Designing a minibinder for a firefly lipid-recognition protein

A proline sits between an isoleucine and a valine in a loop of the MD-2-related lipid-recognition domain-containing protein from Photinus pyralis, forming a greasy ridge at the site explored here. Every structure and outcome below is computed, and none is measured.

Target sequence: MYSLTAIHLLSLLLLCDSQMMGPPGTMLFDAIGPCENNPGGDVEFDLNLQSTDSKGGKILSMNVSTKVPLDDTVTYLANVLKWEDNGWKYANKRSGNLCPDLMRFASKIWKLLQEHSVPKIPDECSLEPGDYRVENVTAATSDLDIPVTYYGKTRLDVSIYQGSTLLACVVFDGVSQKPARPF

Starting binder: SVEELVNNPRFMRFFRNFLQENSPFFPDDDEQYELFPPDSPEFKEFFRELYEFAPESRFRKELLRKWREYERQ

In silico complex, binder last:
Amino acid sequence: MYSLTAIHLLSLLLLCDSQMMGPPGTMLFDAIGPCENNPGGDVEFDLNLQSTDSKGGKILSMNVSTKVPLDDTVTYLANVLKWEDNGWKYANKRSGNLCPDLMRFASKIWKLLQEHSVPKIPDECSLEPGDYRVENVTAATSDLDIPVTYYGKTRLDVSIYQGSTLLACVVFDGVSQKPARPF
Amino acid sequence: SVEELVNNPRFMRFFRNFLQENSPFFPDDDEQYELFPPDSPEFKEFFRELYEFAPESRFRKELLRKWREYERQ
């Protein structure tokens, strides 16, 4: 039998856990790959997630080939979907210029990609046509400069454009968890 | 101190606006007020969590820097 104090504490904890979003905790990456409408052609990619342990840790490797220069005119559309009872439901979107938003929200991850790339990706937000290999990238939510995320099973769908031309579309699936409380 | 900030209504309005401008997926006005009503315990706890779990984040550093600049007006 639980005491009244324990019942009150449990009730308060359950109320806090009702939030659908908040500061990022652990992100468990399930899958990464091309969208169904990924065009191919001018930009080709092959993405691989490899498990490191039974706790859901992953290492990313990828090949990217581009026939066109990718410069600071590249734009994106990112859609966030949440898994709900009967499927994926739209939650939010963001569009903009890819380079400024990479530097604002994911600069540490971008630096990891640059460091592990052969040939080296330049410091500025441009890629000359060519073939790029990136190996052994691990990233944590602490490497992102985003203060709020959706919790639960989520999908991020990112389309990359140059002008009106869709160059590539990548989908990321994962599980976003609330931060663990110390003590 | 985090409690001095969270109990300052002018700061909490500044924080909400800063989130709107600088968080890629912060909800639109209607949804954000459903999840985080103005002056609510939910929004205050969200700030406390962000402050405590992201102490060296670029977002937190910029928020506080911009707040100090705004406060001097």

That proline is the target's Pro147. In the starting model, a binder loop lies across the site, with helices alongside. Each round edits the binder's running best, which carries forward unless replaced.

Round 1. Q: Loop residue Pro24 rests against target Arg94, Phe105 and Ile146. Does changing proline 24 to isoleucine make a better or worse binder?

A: Worse, the prediction says. No reliable pose emerges. Isoleucine is also hydrophobic, so the loop may miss the way proline's ring restrains its backbone.

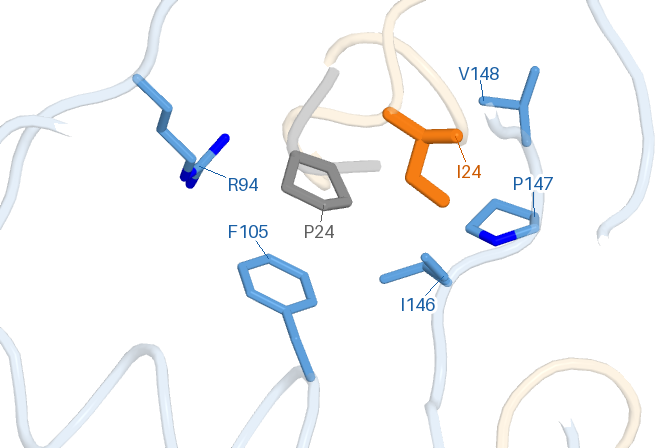
Proline 24 to isoleucine, overlaid on the earlier pose near target Arg94, Phe105 and Ile146, with the old side chain gray, the new one orange and target residues blue. Dashes in these pictures mark polar contacts in a single prediction; the discussion ignores those that don't recur across predictions.

Round 2. Q: In helix 2, Phe18 has no steady target contact, while Asn22 hydrogen-bonds to target Arg104. What is the impact of phenylalanine 18 to tryptophan, asparagine 22 to histidine and, again, proline 24 to isoleucine?

A: Strongly negative, by prediction, with the pose uncertain. The drop exceeds that of Ile24 alone, suggesting that one or both bulkier helix residues add harm.

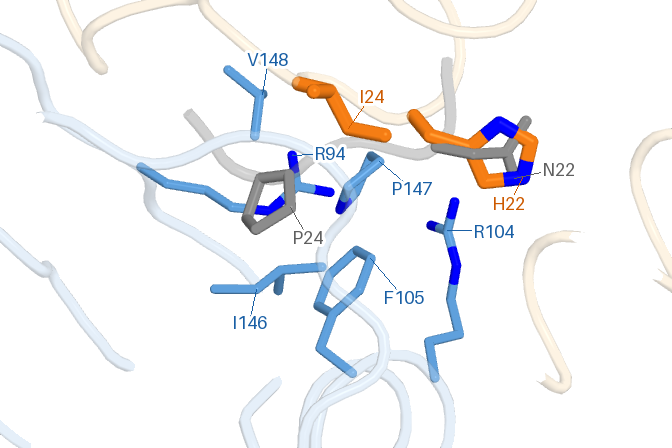
Proline 24 to isoleucine and asparagine 22 to histidine, overlaid on the earlier pose near target Arg104 and Phe105.

Round 3. Q: Arg58, in helix 4, lies against target Asp145. Does arginine 58 to tyrosine hold the target more firmly?

A: No, less firmly in the model, which cannot place the binder with confidence. Tyrosine gives up a positive charge that probably suits the aspartate.

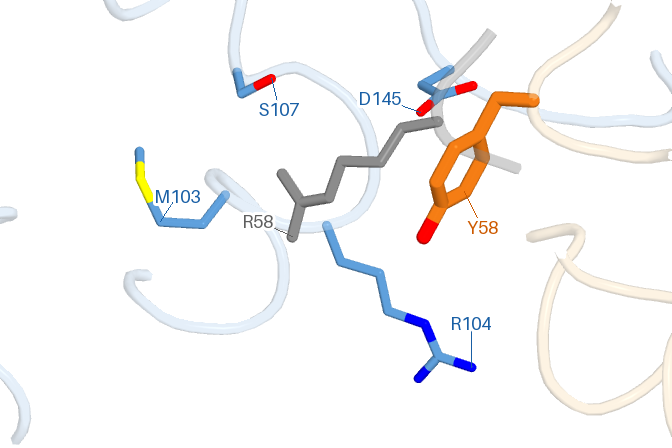
Arginine 58 to tyrosine near target Asp145.

Round 4. Q: Loop residues Ser23 and Phe26 touch target Pro147 and Val148 respectively, and helix 3's Glu49 forms a salt bridge with target Arg181. Would serine 23 to glutamate, phenylalanine 26 to leucine and glutamate 49 to arginine bind less well?

A: Yes, far less well, as computed, with no dependable pose. A charge beside the greasy ridge, a smaller hydrophobe and an arginine facing another arginine could each contribute.

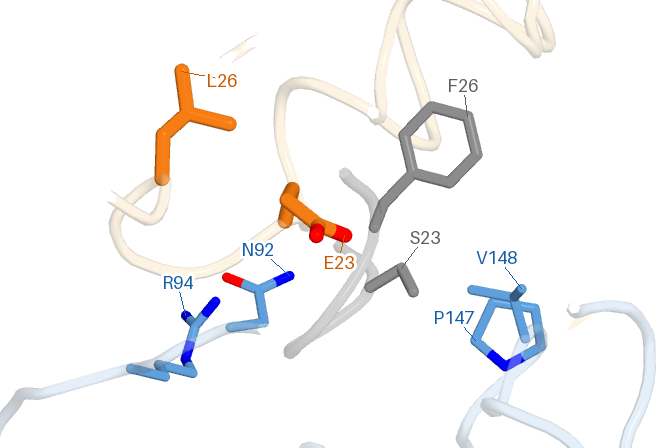
Serine 23 to glutamate and phenylalanine 26 to leucine, overlaid on the earlier pose near target Pro147 and Val148.

Round 5. Q: In helix 3, Glu42 makes no lasting target contact, while Phe53 leans on target Pro179 and Arg181. With glutamate 42 to methionine and phenylalanine 53 to alanine, which way does binding move?

A: Downward, in the prediction, and the pose is unresolved. Losing the ring's broad packing surface is a plausible cause, though Met42 may share the blame.

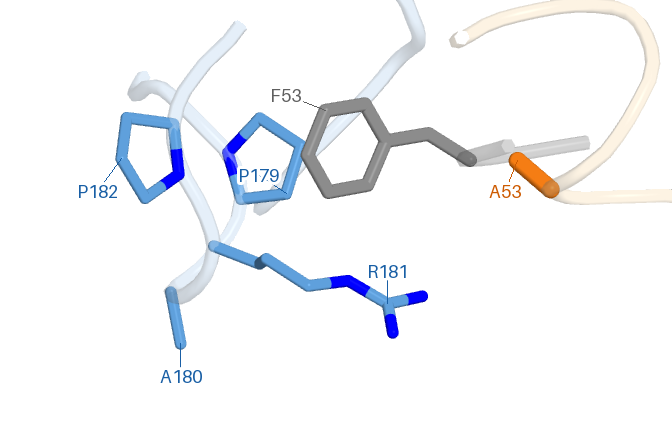
Phenylalanine 53 to alanine near target Pro179 and Arg181.

Round 6. Q: Loop residue Asp28 has no steady partner on the target, and helix 3's Leu50 touches target Pro147. Do aspartate 28 to proline and leucine 50 to methionine make a better or worse binder?

A: A better one, as modelled, and both edits carry forward. Pro28 nestles against target Met20 and Met21, Met50 reaches target Pro23, and the binder's Pro24 gains a backbone hydrogen bond to target Arg94. A stiffer loop and new hydrophobic packing may outweigh the contacts lost elsewhere.

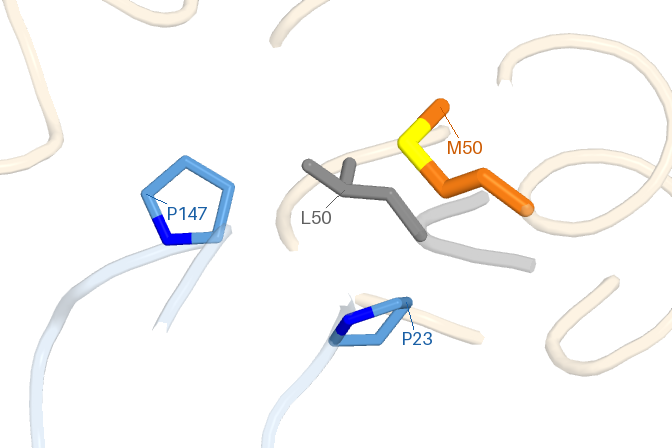
Leucine 50 to methionine near target Pro23 and Pro147.

Round 7. Q: Loop residues Gln32 and Phe36 have no steady target contact in the running best. What is the impact of glutamine 32 to glutamate and phenylalanine 36 to tyrosine?

A: Negligible, by prediction, so neither is kept. Glu32 finds no partner and Tyr36 only grazes target Met21, apparently adding little.

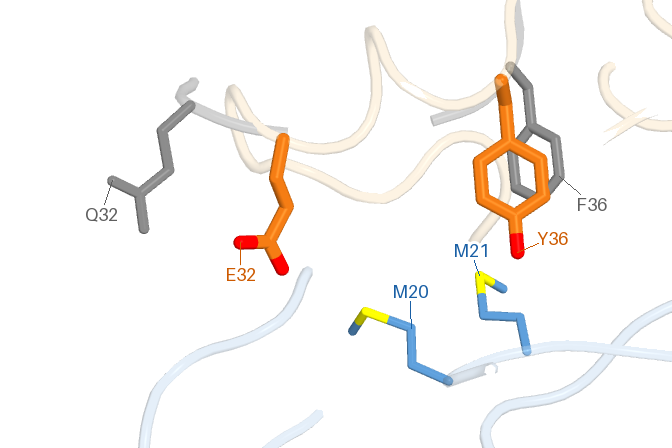
Glutamine 32 to glutamate and phenylalanine 36 to tyrosine near target Met20 and Met21.

Round 8. Q: Phe36 and helix 3's Phe43 lack steady target contacts, while Phe53 now rests on target Arg181 and Pro182. Do phenylalanine 36 to tyrosine, phenylalanine 43 to leucine and phenylalanine 53 to tyrosine give a firmer hold?

A: Yes, a far firmer predicted hold, and all three join the running best. Tyr36 hydrogen-bonds to target Gln19 and the backbone of target Met21, Tyr53 adds target Pro179, and Leu43 makes no steady contact. The binder's Phe25 and Pro28 also engage target Tyr150. Since Tyr36 brought no gain in round 7, its hydroxyl may need the accompanying edits to position it, but none can take sole credit.

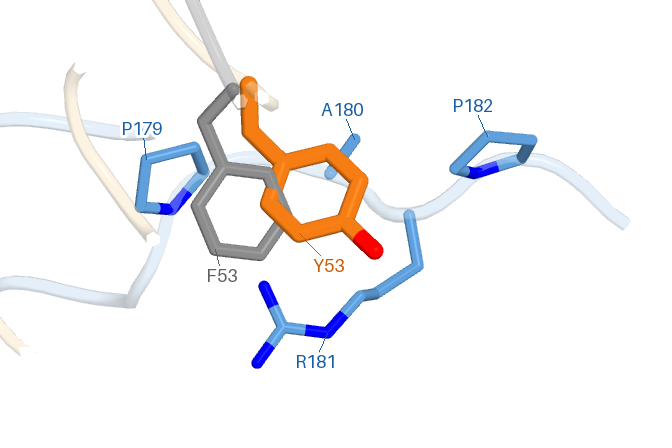
Phenylalanine 53 to tyrosine near target Pro179, Arg181 and Pro182.

Round 9. Q: Loop residue Phe25 sits among target Ala78, Val80, Arg94, Tyr150 and Leu156, its backbone hydrogen-bonding to target Asn92 and Tyr150. Would phenylalanine 25 to glycine bind less well?

A: Yes, far less well in the model, with no credible pose. Glycine probably leaves a largely hydrophobic pocket empty and loosens the loop.

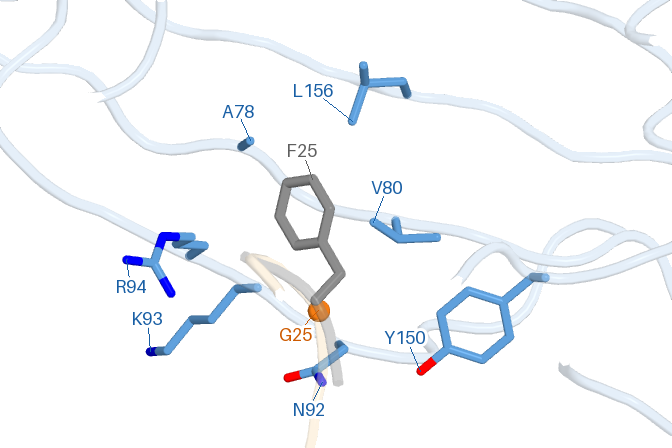
Phenylalanine 25 to glycine among target Ala78, Val80, Tyr150 and Leu156.

Round 10. Q: Asn22 now touches target Pro147, and Glu42's backbone hydrogen-bonds to target Gln19. Where do asparagine 22 to aspartate and glutamate 42 to lysine move binding?

A: Sharply downward, as computed. Both contacts survive, and Asp22 even gains a salt bridge with target Arg104. However, Phe26 loses target Val148 and Pro28 loses target Tyr150, so the new ion pair may not repay the disturbed packing.

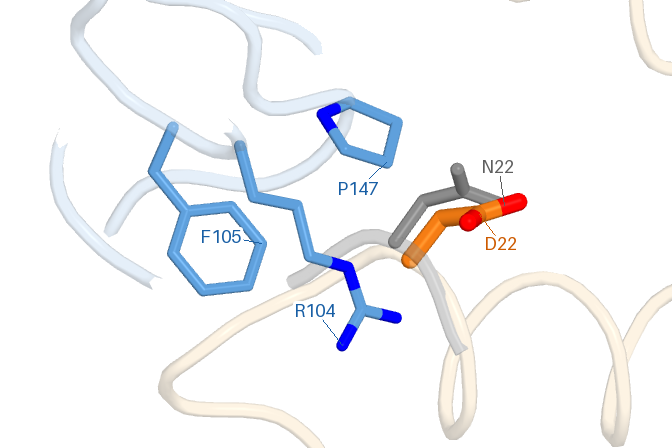
Asparagine 22 to aspartate near target Arg104 and Pro147.

Round 11. Q: Asn22 lies on target Pro147, and loop residue Pro27 makes a backbone hydrogen bond to target Asn92. Do asparagine 22 to leucine and proline 27 to glutamate make a better or worse binder?

A: A much worse one, by prediction, without a trustworthy pose. Removing the proline may slacken the loop, or position 22 may need its amide.

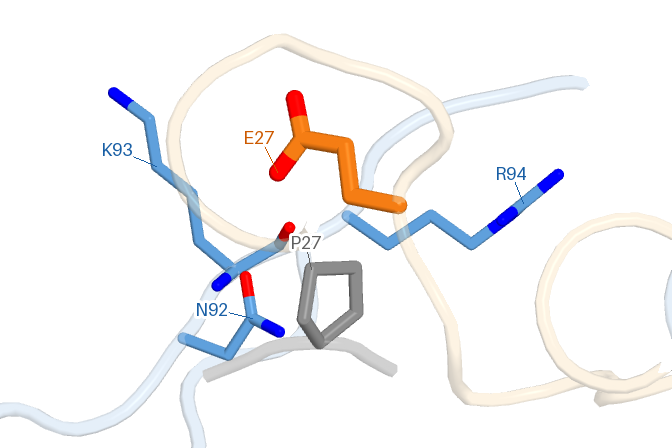
Proline 27 to glutamate, overlaid on the earlier pose near target Asn92, Lys93 and Arg94.

Round 12. Q: Phe26 contacts target Met21 and Val148. What is the impact of phenylalanine 26 to tyrosine?

A: Strongly negative in the model. The ring keeps both partners, but Pro28 leaves target Met20 and Tyr150, and Tyr36 loses its hydrogen bond to target Met21. Accommodating a polar hydroxyl in this greasy spot seems to displace the neighbors.

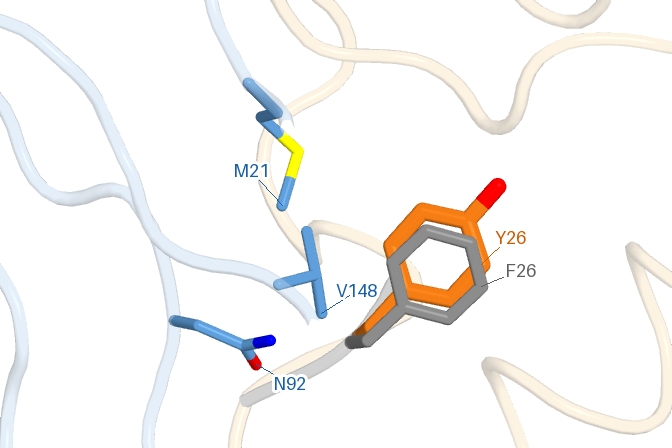
Phenylalanine 26 to tyrosine near target Met21, Asn92 and Val148.

Round 13. Q: Loop residue Asp29 hydrogen-bonds to target Tyr90, touches target Asn92 and pairs backbones with target Ala91. Does aspartate 29 to asparagine hold the target more firmly?

A: No, the predicted hold is weaker. The contacts are unchanged and do not explain it. Perhaps the charged carboxylate is the stronger hydrogen-bond acceptor.

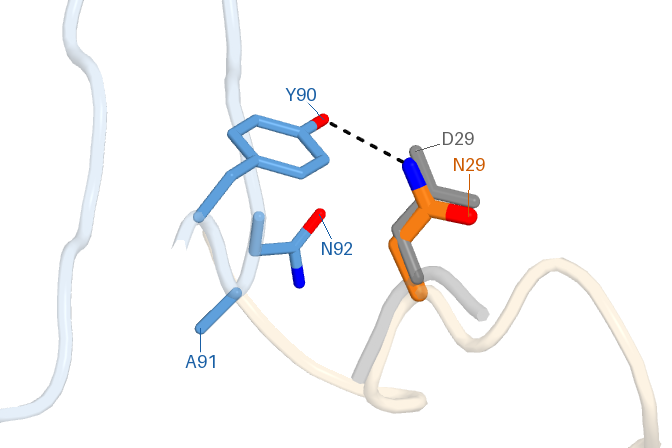
Aspartate 29 to asparagine near target Tyr90, Ala91 and Asn92.

Round 14. Q: Phe46, in helix 3, covers target Met21, Gly22, Pro23 and Val148. Would phenylalanine 46 to isoleucine bind less well?

A: No, it is predicted to bind better and becomes the running best. Ile46 keeps only target Met21 and Gly22, but Met50 gains target Pro147 and the binder's Ala54 gains target Pro23. A smaller hydrophobe may let the helix settle closer.

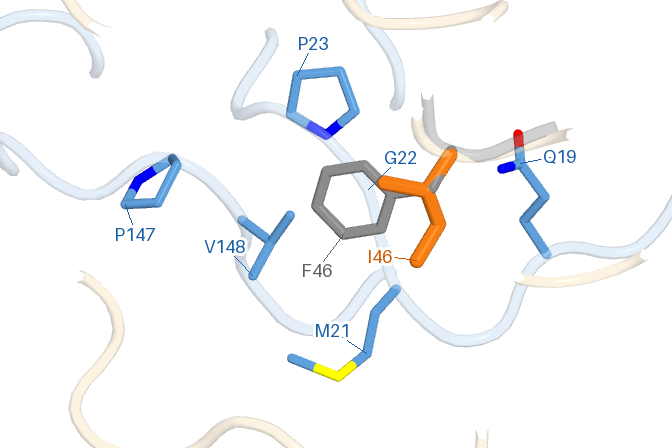
Phenylalanine 46 to isoleucine near target Met21, Gly22, Pro23 and Val148.

Round 15. Q: Glu49 touches target Pro23 and Pro179 and forms a salt bridge with target Arg181. Which way does glutamate 49 to phenylalanine move binding?

A: Downward, by prediction. The ring touches the same residues but cannot form the salt bridge, and Met50 and Ala54 both lose target Pro23. Charge pairing probably matters here, which also fits round 4.

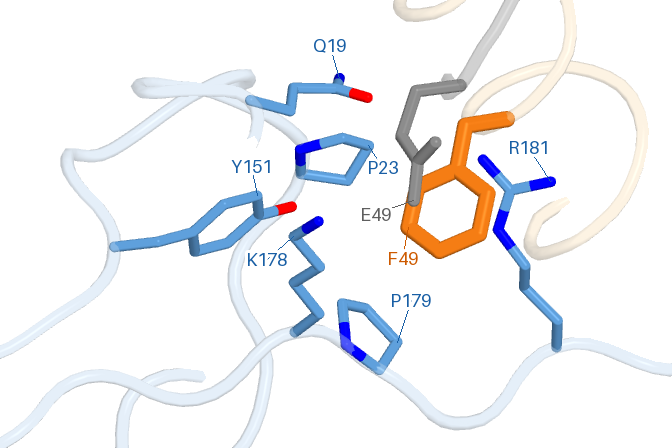
Glutamate 49 to phenylalanine near target Pro23, Pro179 and Arg181.

Round 16. Q: Ile46 meets target Met21 and Gly22, while helix 4's Phe59 lies along target Asp145, Ile146 and Pro147. Do isoleucine 46 to lysine and phenylalanine 59 to tyrosine make a better or worse binder?

A: Far worse, as modelled, with the pose uncertain. Each brings a polar group to a largely nonpolar contact, so either could be responsible.

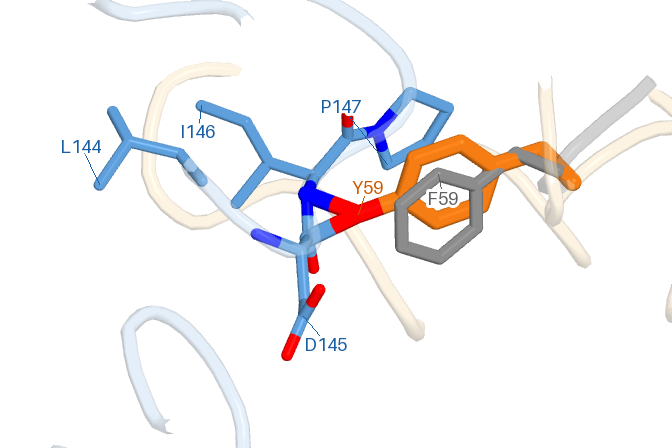
Phenylalanine 59 to tyrosine near target Asp145, Ile146 and Pro147.

The best design overall comes from round 14. It carries Pro28, Tyr36, Leu43, Ile46, Met50 and Tyr53, has a confidently modelled interface, and is predicted to bind far better than the start.

Final binder: SVEELVNNPRFMRFFRNFLQENSPFFPPDDEQYELYPPDSPELKEIFREMYEYAPESRFRKELLRKWREYERQ

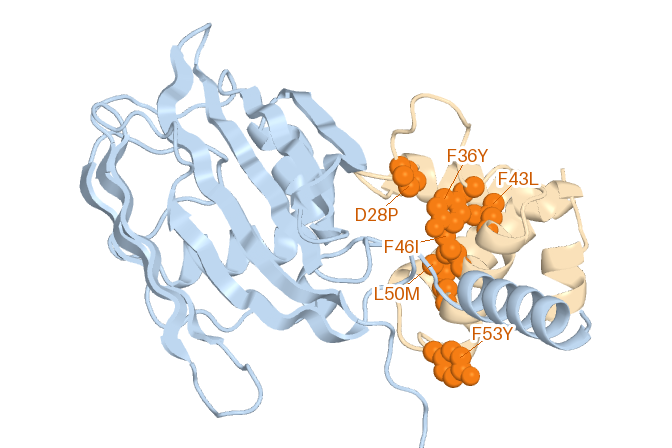
The final complex, with the target pale blue, the binder pale orange and side chains that differ from the start as orange spheres.

So what does this target want? The predictions favor a proline-rich binder loop: Pro24 against target Phe105 and Ile146, Phe25 filling the pocket by target Val80 and Leu156, Phe26 on target Met21 and Val148, and Asp29 at target Tyr90. On helix 3, they favor a compact hydrophobe at 46 and Glu49 facing target Arg181. On helix 4, they favor Arg58 opposite target Asp145.

Support for binder Asn22, Pro27, Pro28, Tyr36, Leu43, Met50, Tyr53 and Phe59 comes only from combined edits, so it is less certain. The predictions argue against emptying the pocket, replacing loop prolines, removing the charges at 29, 49 and 58, and adding polar groups to the greasy contacts, even a single hydroxyl at 26.